Interviewer: The target is a cupin from Actinomycetes, with the sequence MFDDSGKADMSALIHLPHRTVTGDLEAAGRRAGADSGDPRLKTLAADSGTDAQVGVWECEPGGWPVVDRPDTETCYIVSGRAKITDDQTGRVVEVGAGDFVVLPPGWTGRWDVVETLRKVYTIF

The starting binder is a nanobody, with the sequence QLQLVESGGGLVQAGGSMRLSCAASGSISLFNAGWHRQAPGKQRELVAAIGRVRTYYDDSVKGRFTISRDNTKNTVYLQMNSLKVEDTAVYYCARFNPDTNLYDYWGQGTQVTVSS

Computed backbone of the complex, before any changes:
């Protein structure tokens, strides 16, 4: 909601309860740029009141590269499984429910979702 | 039909400064953008990036280069100070698409040559 100046400058605490995080999400088309599979997405973007992007995201099995990321993504894996290939070290890390992942600026690698994966993310 | 246009390159003495500009046309958003460079015979490398909140710099340019954005002009800048001969390269502006996690629009590049 904008104030009288037409500029959004008010924000309050954002709370997504467990039932919202684990519940139904809105269909959001397909994951553009996937080079494996043709995975569908579901999302719930929250208005953080800041320039940071926050929300819940779900993706079907499929894979895609990430090249020279300009920002930081942190995410908590709610459910599902994926492999993350870290080109910086050559490591392949399997992530699943309960894991916390940080993708820093400059990061290059890929995601390969093997079981439909849901995450809570913050991008800044 | 250029969607990103770099300008400001050229010849500069070592220790000097130069400012590059990258203007986007049409509906291309530069909220997520980066400057890459490619020296002869080398791979293209990211040197600086700007996101919605924070900036990133490669270690080789940290403290010398500053990336910035003017949203009213849909333009991203690279201020390069204390230039070294090793900074000689073609510099490319690119828009990062957060939906795909790829740079999907690239400028044609601008040559920066640093002489001793």
């Amino acid at each position: 909601m904008f104030d009288d100046s037409g500029k959004a400058d008010m924000s309050a605490l954002i709370h997504l309860p467990h039932r919202t995080v684990t519940g139904d999400l809105e269909a959001a088309g397909r994951r553009a740029g996937a080079d494996s599979g043709d995975p569908r997405l579901k999302t719930l973007a929250a208005d953080s009141g800041t320039d940071a992007q926050v929300g819940v995201w779900e993706c079907e099995p499929g894979g895609w590269p990430v090249v020279d990321r300009p920002d930081t993504e942190t995410c908590y894996i709610v459910s599902g499984r994926a492999k993350i290939t870290d080109d910086q070290t050559g490591r392949v890390v399997e992530v699943g429910a309960g894991d916390f992942v940080v993708l820093p600026p400059g990061w290059t690698g890929r995601w390969d979702v093997v079981e439909t994966l849901r995450k809570v993310y913050t991008i800044f | 039909q250029l969607q990103l246009v770099e300008s400001g390159g050229g010849l500069v003495q070592a220790g000097g400064s130069m400012r590059l500009s990258c203007a986007a046309s049409g509906s291309i958003s530069l909220f997520n953008a980066g400057w890459h460079r490619q020296a002869p015979g080398k791979q293209r490398e990211l040197v600086a990036a700007i996101g919605r909140v924070r900036t990133y710099y490669d270690d080789s340019v940290k403290g010398r280069f500053t990336i910035s954005r003017d949203n009213t002009k849909n333009t991203v800048y690279l201020q390069m100070n204390s230039l070294k001969v090793e900074d000689t390269a073609v510099y490319y502006c690119a828009r990062f698409n957060p939906d795909t996690n790829l740079y999907d629009y690239w400028g044609q590049g601008t040559q920066v040559t640093v002489s001793s």

Designer: All structures and binding effects here are model predictions, and none is an experimental finding.

Interviewer: With each chain numbered sequentially, is binding worse or better with p.Leu102Ser in the binder?

Designer: Far worse, as predicted. Leu102, in CDR3, rests against the target's Pro65 and Val67, whereas the serine variant has no reliable bound position. A small polar side chain probably cannot cover that nonpolar patch. The starting design remains the baseline.

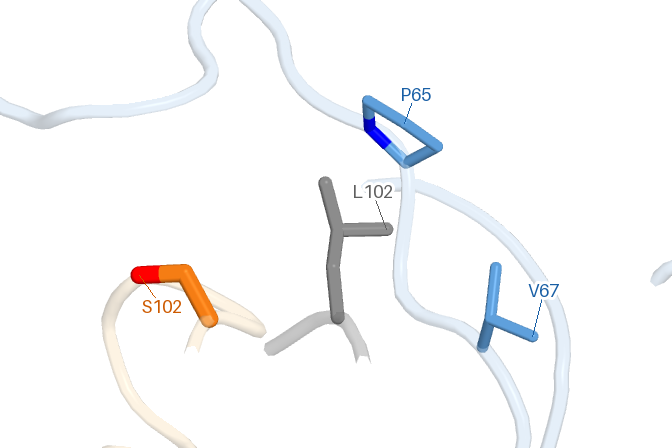
Binder p.Leu102Ser, with the old side chain gray, the new one orange, and target Pro65 and Val67 blue. Here and below, any dashes link polar atoms that lie close in one sampled model; only those that persist from model to model count as bonds in the text.

Interviewer: Is the p.Leu102Ile variant a stronger or weaker binder than the baseline?

Designer: Stronger in the prediction, so it becomes the baseline. Isoleucine keeps the contact with target Val67 and gives up Pro65. Its branched, nonpolar shape may suit this target strand, though the contacts alone do not explain the gain.

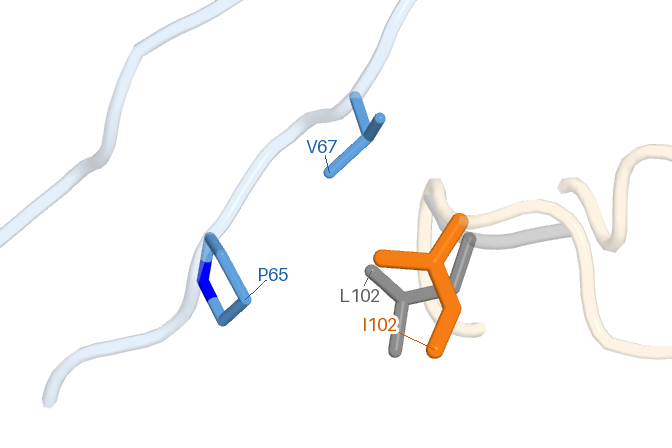
Binder p.Leu102Ile beside target Pro65 and Val67.

Interviewer: What impact does p.Asn101Tyr have on binding strength?

Designer: Predicted strength decreases sharply. The binder's Asn101 lies against target Val66 and forms a backbone-to-backbone hydrogen bond with Val67. The tyrosine variant cannot be placed with confidence. Its ring may be too bulky where the two backbones come so close.

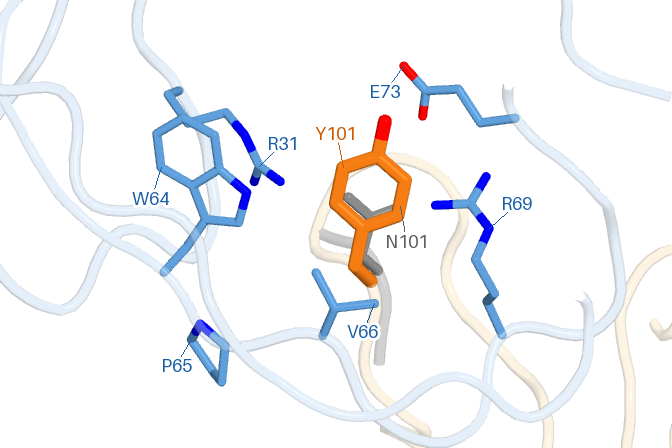
Binder p.Asn101Tyr among target Arg31, Trp64, Pro65 and Val66.

Interviewer: Is binding worse or better with p.Arg54Tyr?

Designer: It is predicted to be much worse. Arg54, in the binder's CDR2, leans on target Phe124, while tyrosine meets target Pro105 instead. This suggests that a long, flexible side chain reaches Phe124 in a way the rigid ring cannot, and that the new contact is a poor exchange.

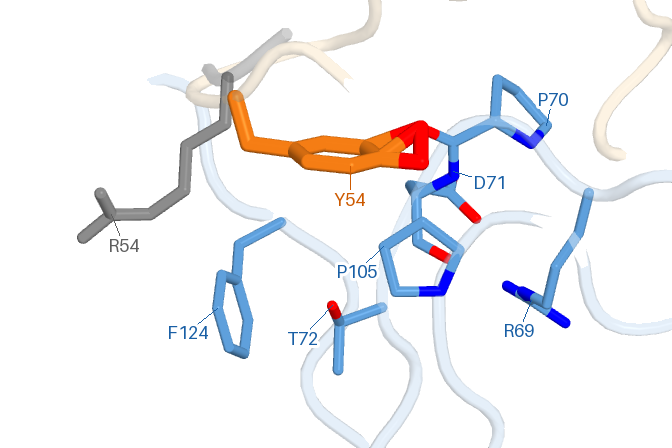
Binder p.Arg54Tyr with target Pro70, Pro105 and Phe124.

Interviewer: Does p.Phe96Tyr make a stronger or weaker binder than the baseline?

Designer: A far weaker one, by prediction. Phe96 in CDR3 sits against the target loop at Arg69 and Pro70, and with tyrosine no dependable complex emerges. The only addition is a hydroxyl, which may lack room or a hydrogen-bonding partner there.

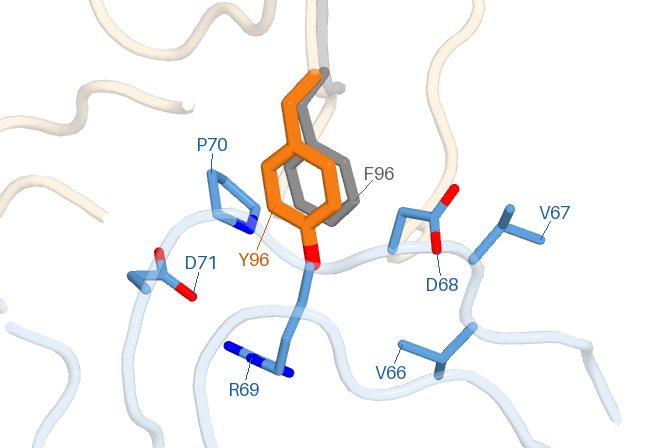
Binder p.Phe96Tyr laid onto the baseline pose, near target Asp68, Arg69 and Pro70.

Interviewer: How does p.Tyr103Asp affect binding strength?

Designer: Computed strength falls steeply. The binder's Tyr103 lies against target Asp68 and hydrogen-bonds to its backbone. The variant's placement is uncertain, but aspartate removes the ring and would bring a negative charge near an acidic residue, and either could hurt.

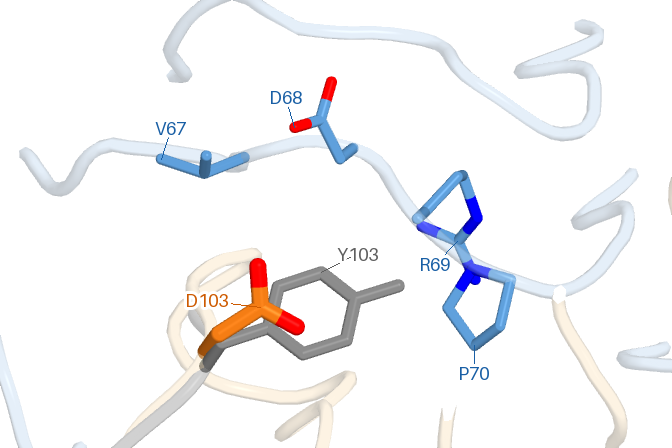
Binder p.Tyr103Asp laid onto the baseline pose, near target Val67, Asp68 and Arg69.

Interviewer: Is binding worse or better with p.Ala49Phe?

Designer: Far worse in the model. Ala49 in CDR2 touches target Pro70, and the phenylalanine variant finds no convincing fit. Where a residue as small as alanine already reaches the proline, a large ring probably holds the surfaces apart.

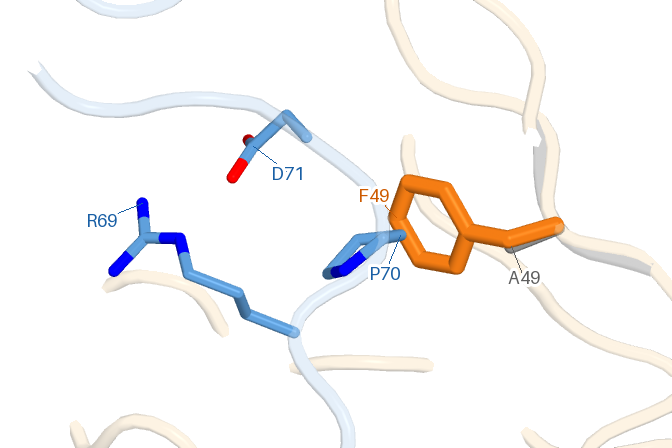
Binder p.Ala49Phe laid onto the baseline pose, beside target Arg69, Pro70 and Asp71.

Interviewer: Is the p.Thr100Gln variant stronger or weaker than the baseline?

Designer: It is expected to be much weaker. The binder's Thr100 makes a backbone hydrogen bond to target Arg31 and nestles against Ala32. With glutamine, the binding arrangement is unresolved. Glutamine has the same backbone atoms, so its longer side chain may fit poorly against this target loop or alter the shape of CDR3.

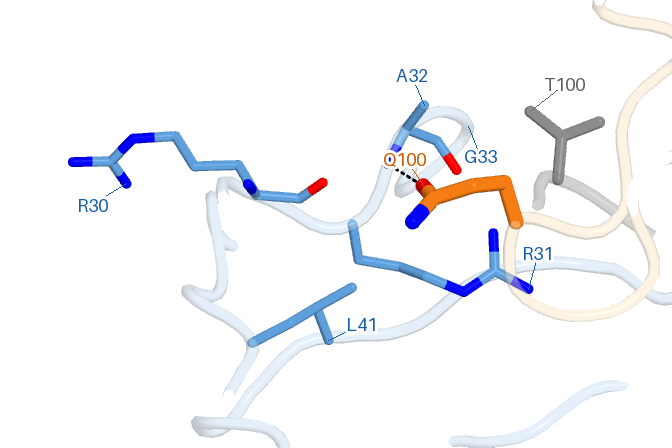
Binder p.Thr100Gln beside target Arg31, Ala32 and Gly33.

Interviewer: What does p.Val53His do to binding strength?

Designer: Predicted strength drops greatly. Val53 in CDR2 fits against target Asp51, Ala52 and Phe124, while histidine yields no trustworthy set of contacts. A larger, more polar ring is plausibly a poor match for a spot that compact valine fills.

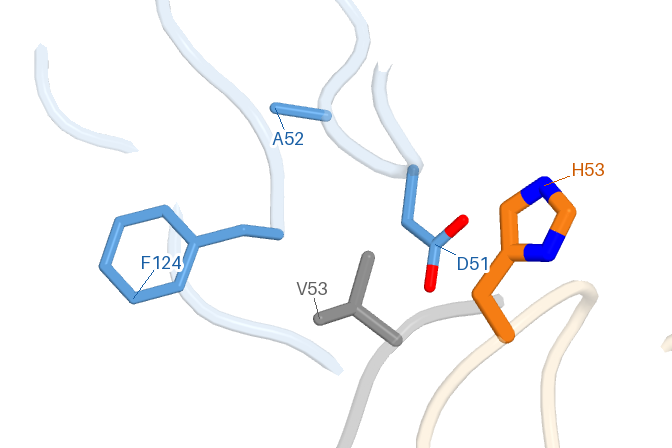
Binder p.Val53His with target Asp51, Ala52 and Phe124.

Interviewer: Is binding worse or better with p.Tyr56Val?

Designer: Much worse, according to the prediction. The binder's Tyr56 rests on target Pro105, and the valine variant has no well-defined placement. Aromatic rings often stack well on proline, and valine probably lacks both the reach and the flat face.

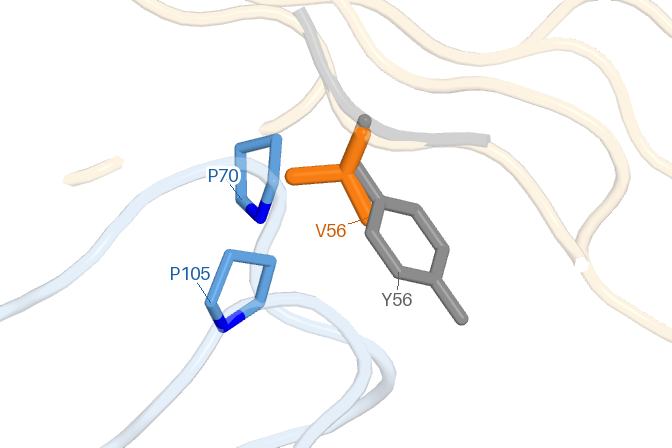
Binder p.Tyr56Val laid onto the baseline pose, near target Pro70 and Pro105.

Interviewer: Is the p.Phe96Ile variant a stronger or weaker binder than the baseline?

Designer: Far weaker, as modelled. Phenylalanine's contacts with target Arg69 and Pro70 give way to an uncertain complex. Since tyrosine also fares badly, neither nonpolar character nor a ring seems sufficient alone. The position appears to prefer a plain phenyl ring.

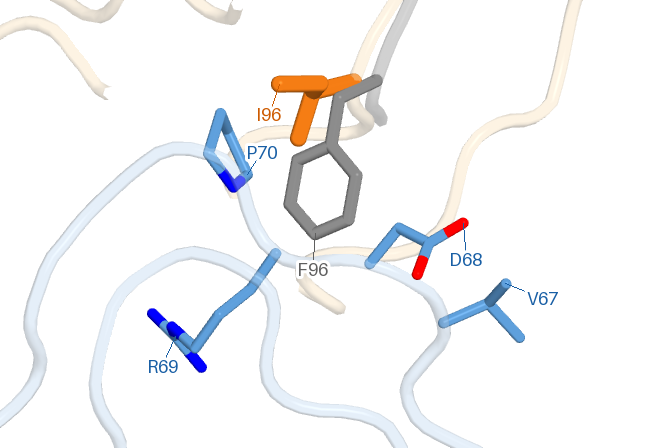
Binder p.Phe96Ile laid onto the baseline pose, near target Val67, Arg69 and Pro70.

Interviewer: What is the impact of p.Asn101Gly on binding strength?

Designer: A large predicted decrease. Glycine could in principle keep the backbone bond to target Val67, but it has no side chain to set against Val66, and the variant does not settle reliably on the target. Added flexibility may also loosen CDR3. Taken with tyrosine, this suggests the position tolerates neither extreme of size.

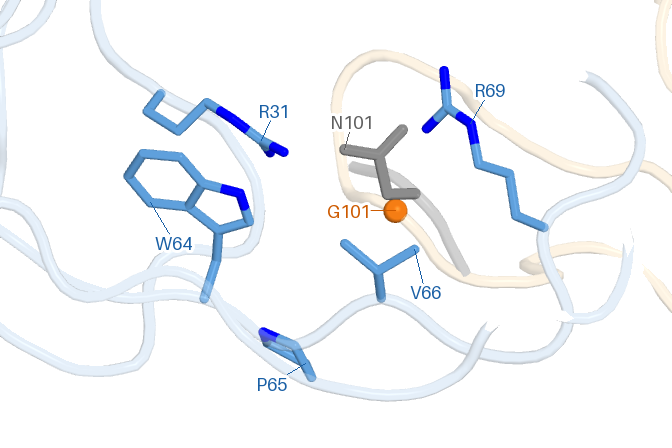
Binder p.Asn101Gly among target Arg31, Pro65, Val66 and Arg69.

Interviewer: Is binding worse or better with p.Asp99Tyr?

Designer: The prediction is far worse. The binder's Asp99 hydrogen-bonds through its backbone to target Arg31, and the tyrosine variant's position is in doubt. That backbone contact does not explain why the side chain matters. The baseline still carries only p.Leu102Ile.

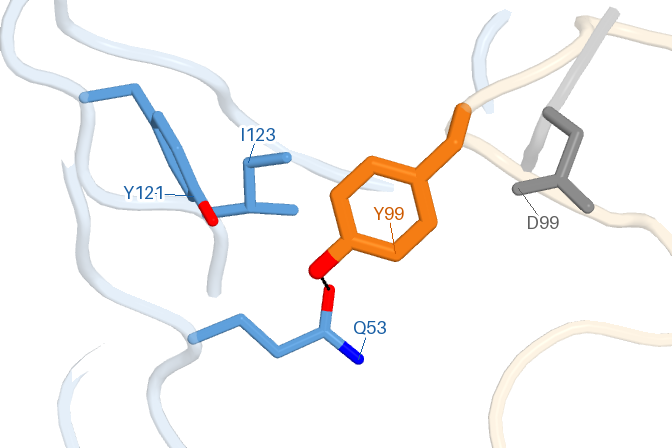
Binder p.Asp99Tyr with target Gln53, Tyr121 and Ile123.

Interviewer: Does p.Asn101Thr make a stronger or weaker binder than the baseline?

Designer: A far stronger one in the prediction, and the substitution joins p.Leu102Ile in the baseline. Threonine keeps asparagine's contact with target Val66 and its backbone bond to Val67, and adds hydrogen bonds to target Arg31 and the backbone of Pro65. Elsewhere, the binder's Asn32 now touches target Pro70. Threonine seems to offer a suitable size and a well-placed hydroxyl, and its branching favors the extended backbone that pairs with a strand.

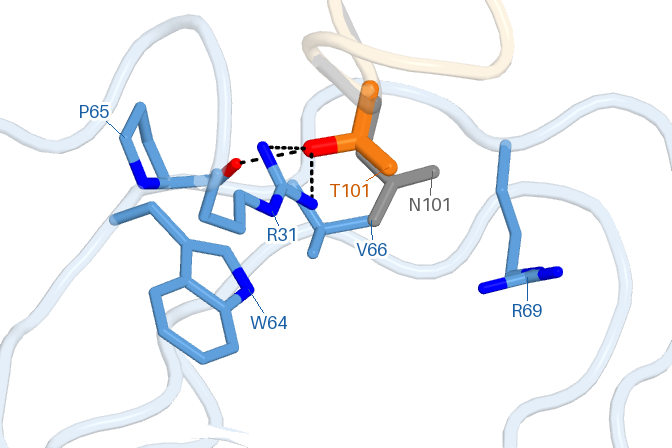
Binder p.Asn101Thr among target Arg31, Trp64, Pro65 and Val66.

Interviewer: How does p.Tyr56Arg affect binding strength?

Designer: Modelled strength decreases greatly. Arginine touches target Pro105 and Gly106, just as tyrosine does in this baseline. However, the binder's framework His36 loses its hydrogen bond to target Asp68, and binder Val53 loses contact with target Ala52. Together with the valine result, this suggests the ring helps seat the wider interface.

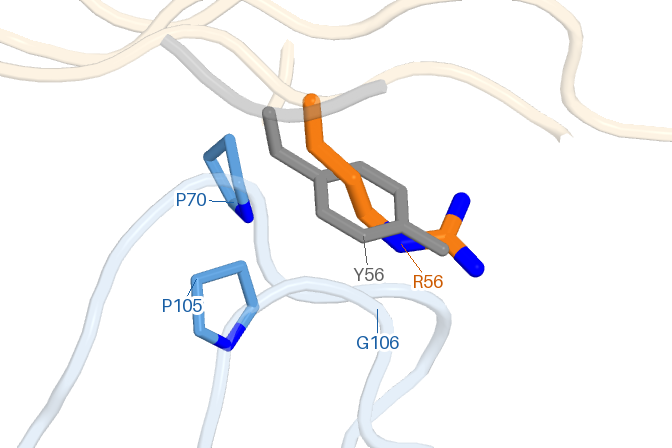
Binder p.Tyr56Arg near target Pro70, Pro105 and Gly106.

Interviewer: Is binding worse or better with p.Arg54Met?

Designer: Neither. Predicted binding is about unchanged, and the baseline keeps Arg54. Methionine lies against target Phe124 as arginine does. A flexible chain that reaches this ring therefore seems to matter more than positive charge, which also fits the poor showing of tyrosine.

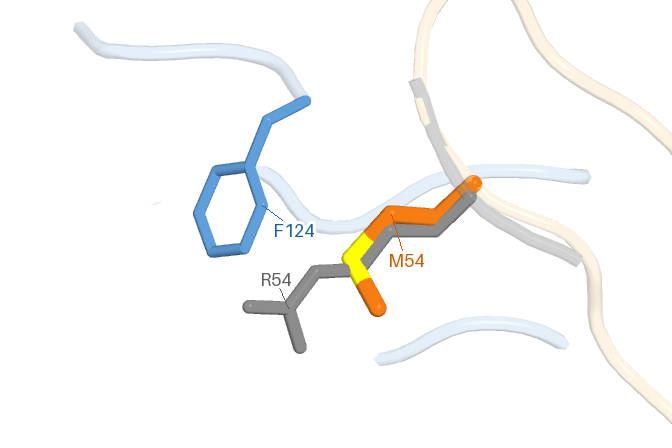
Binder p.Arg54Met beside target Phe124.

Interviewer: Which design ranks best overall?

Designer: The one with p.Asn101Thr+p.Leu102Ile, which has a confidently modelled interface and is predicted to bind far better than the start. Its sequence is QLQLVESGGGLVQAGGSMRLSCAASGSISLFNAGWHRQAPGKQRELVAAIGRVRTYYDDSVKGRFTISRDNTKNTVYLQMNSLKVEDTAVYYCARFNPDTTIYDYWGQGTQVTVSS

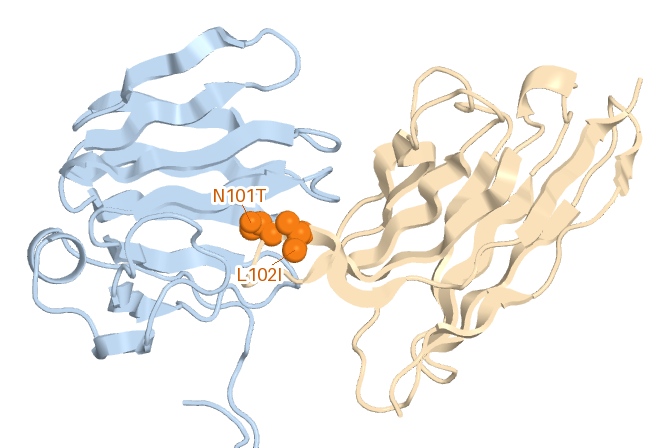
The final complex, with the target pale blue, the binder pale orange, and the side chains of p.Asn101Thr+p.Leu102Ile as orange spheres.

Interviewer: What does this target want from a binder?

Designer: The predictions favor a CDR3 that pairs with the target strand from Pro65 to Val67, using compact, branched side chains: threonine at 101 for hydrogen bonds and isoleucine at 102 for nonpolar contact. They also favor keeping binder Asp99 and Thr100, whose backbones engage target Arg31.

Around the target loop from Asp68 to Pro70, the preferred binder has a plain phenyl ring at 96, tyrosine at 103 and a small residue at 49. Binder Asn32, His36 and Leu46 also meet this loop, and binder Arg52 reaches target Asp51 and Gln53, though no substitution tests those four. In CDR2, the predictions favor compact valine at 53, flexible arginine or methionine at 54 against target Phe124, and tyrosine at 56 against target Pro105.

They argue against bulky rings at binder positions 49, 53, 54, 99 and 101, a longer side chain at 100, glycine at 101, a small polar residue at 102, an added hydroxyl at 96, and giving up the rings at 56, 96 or 103.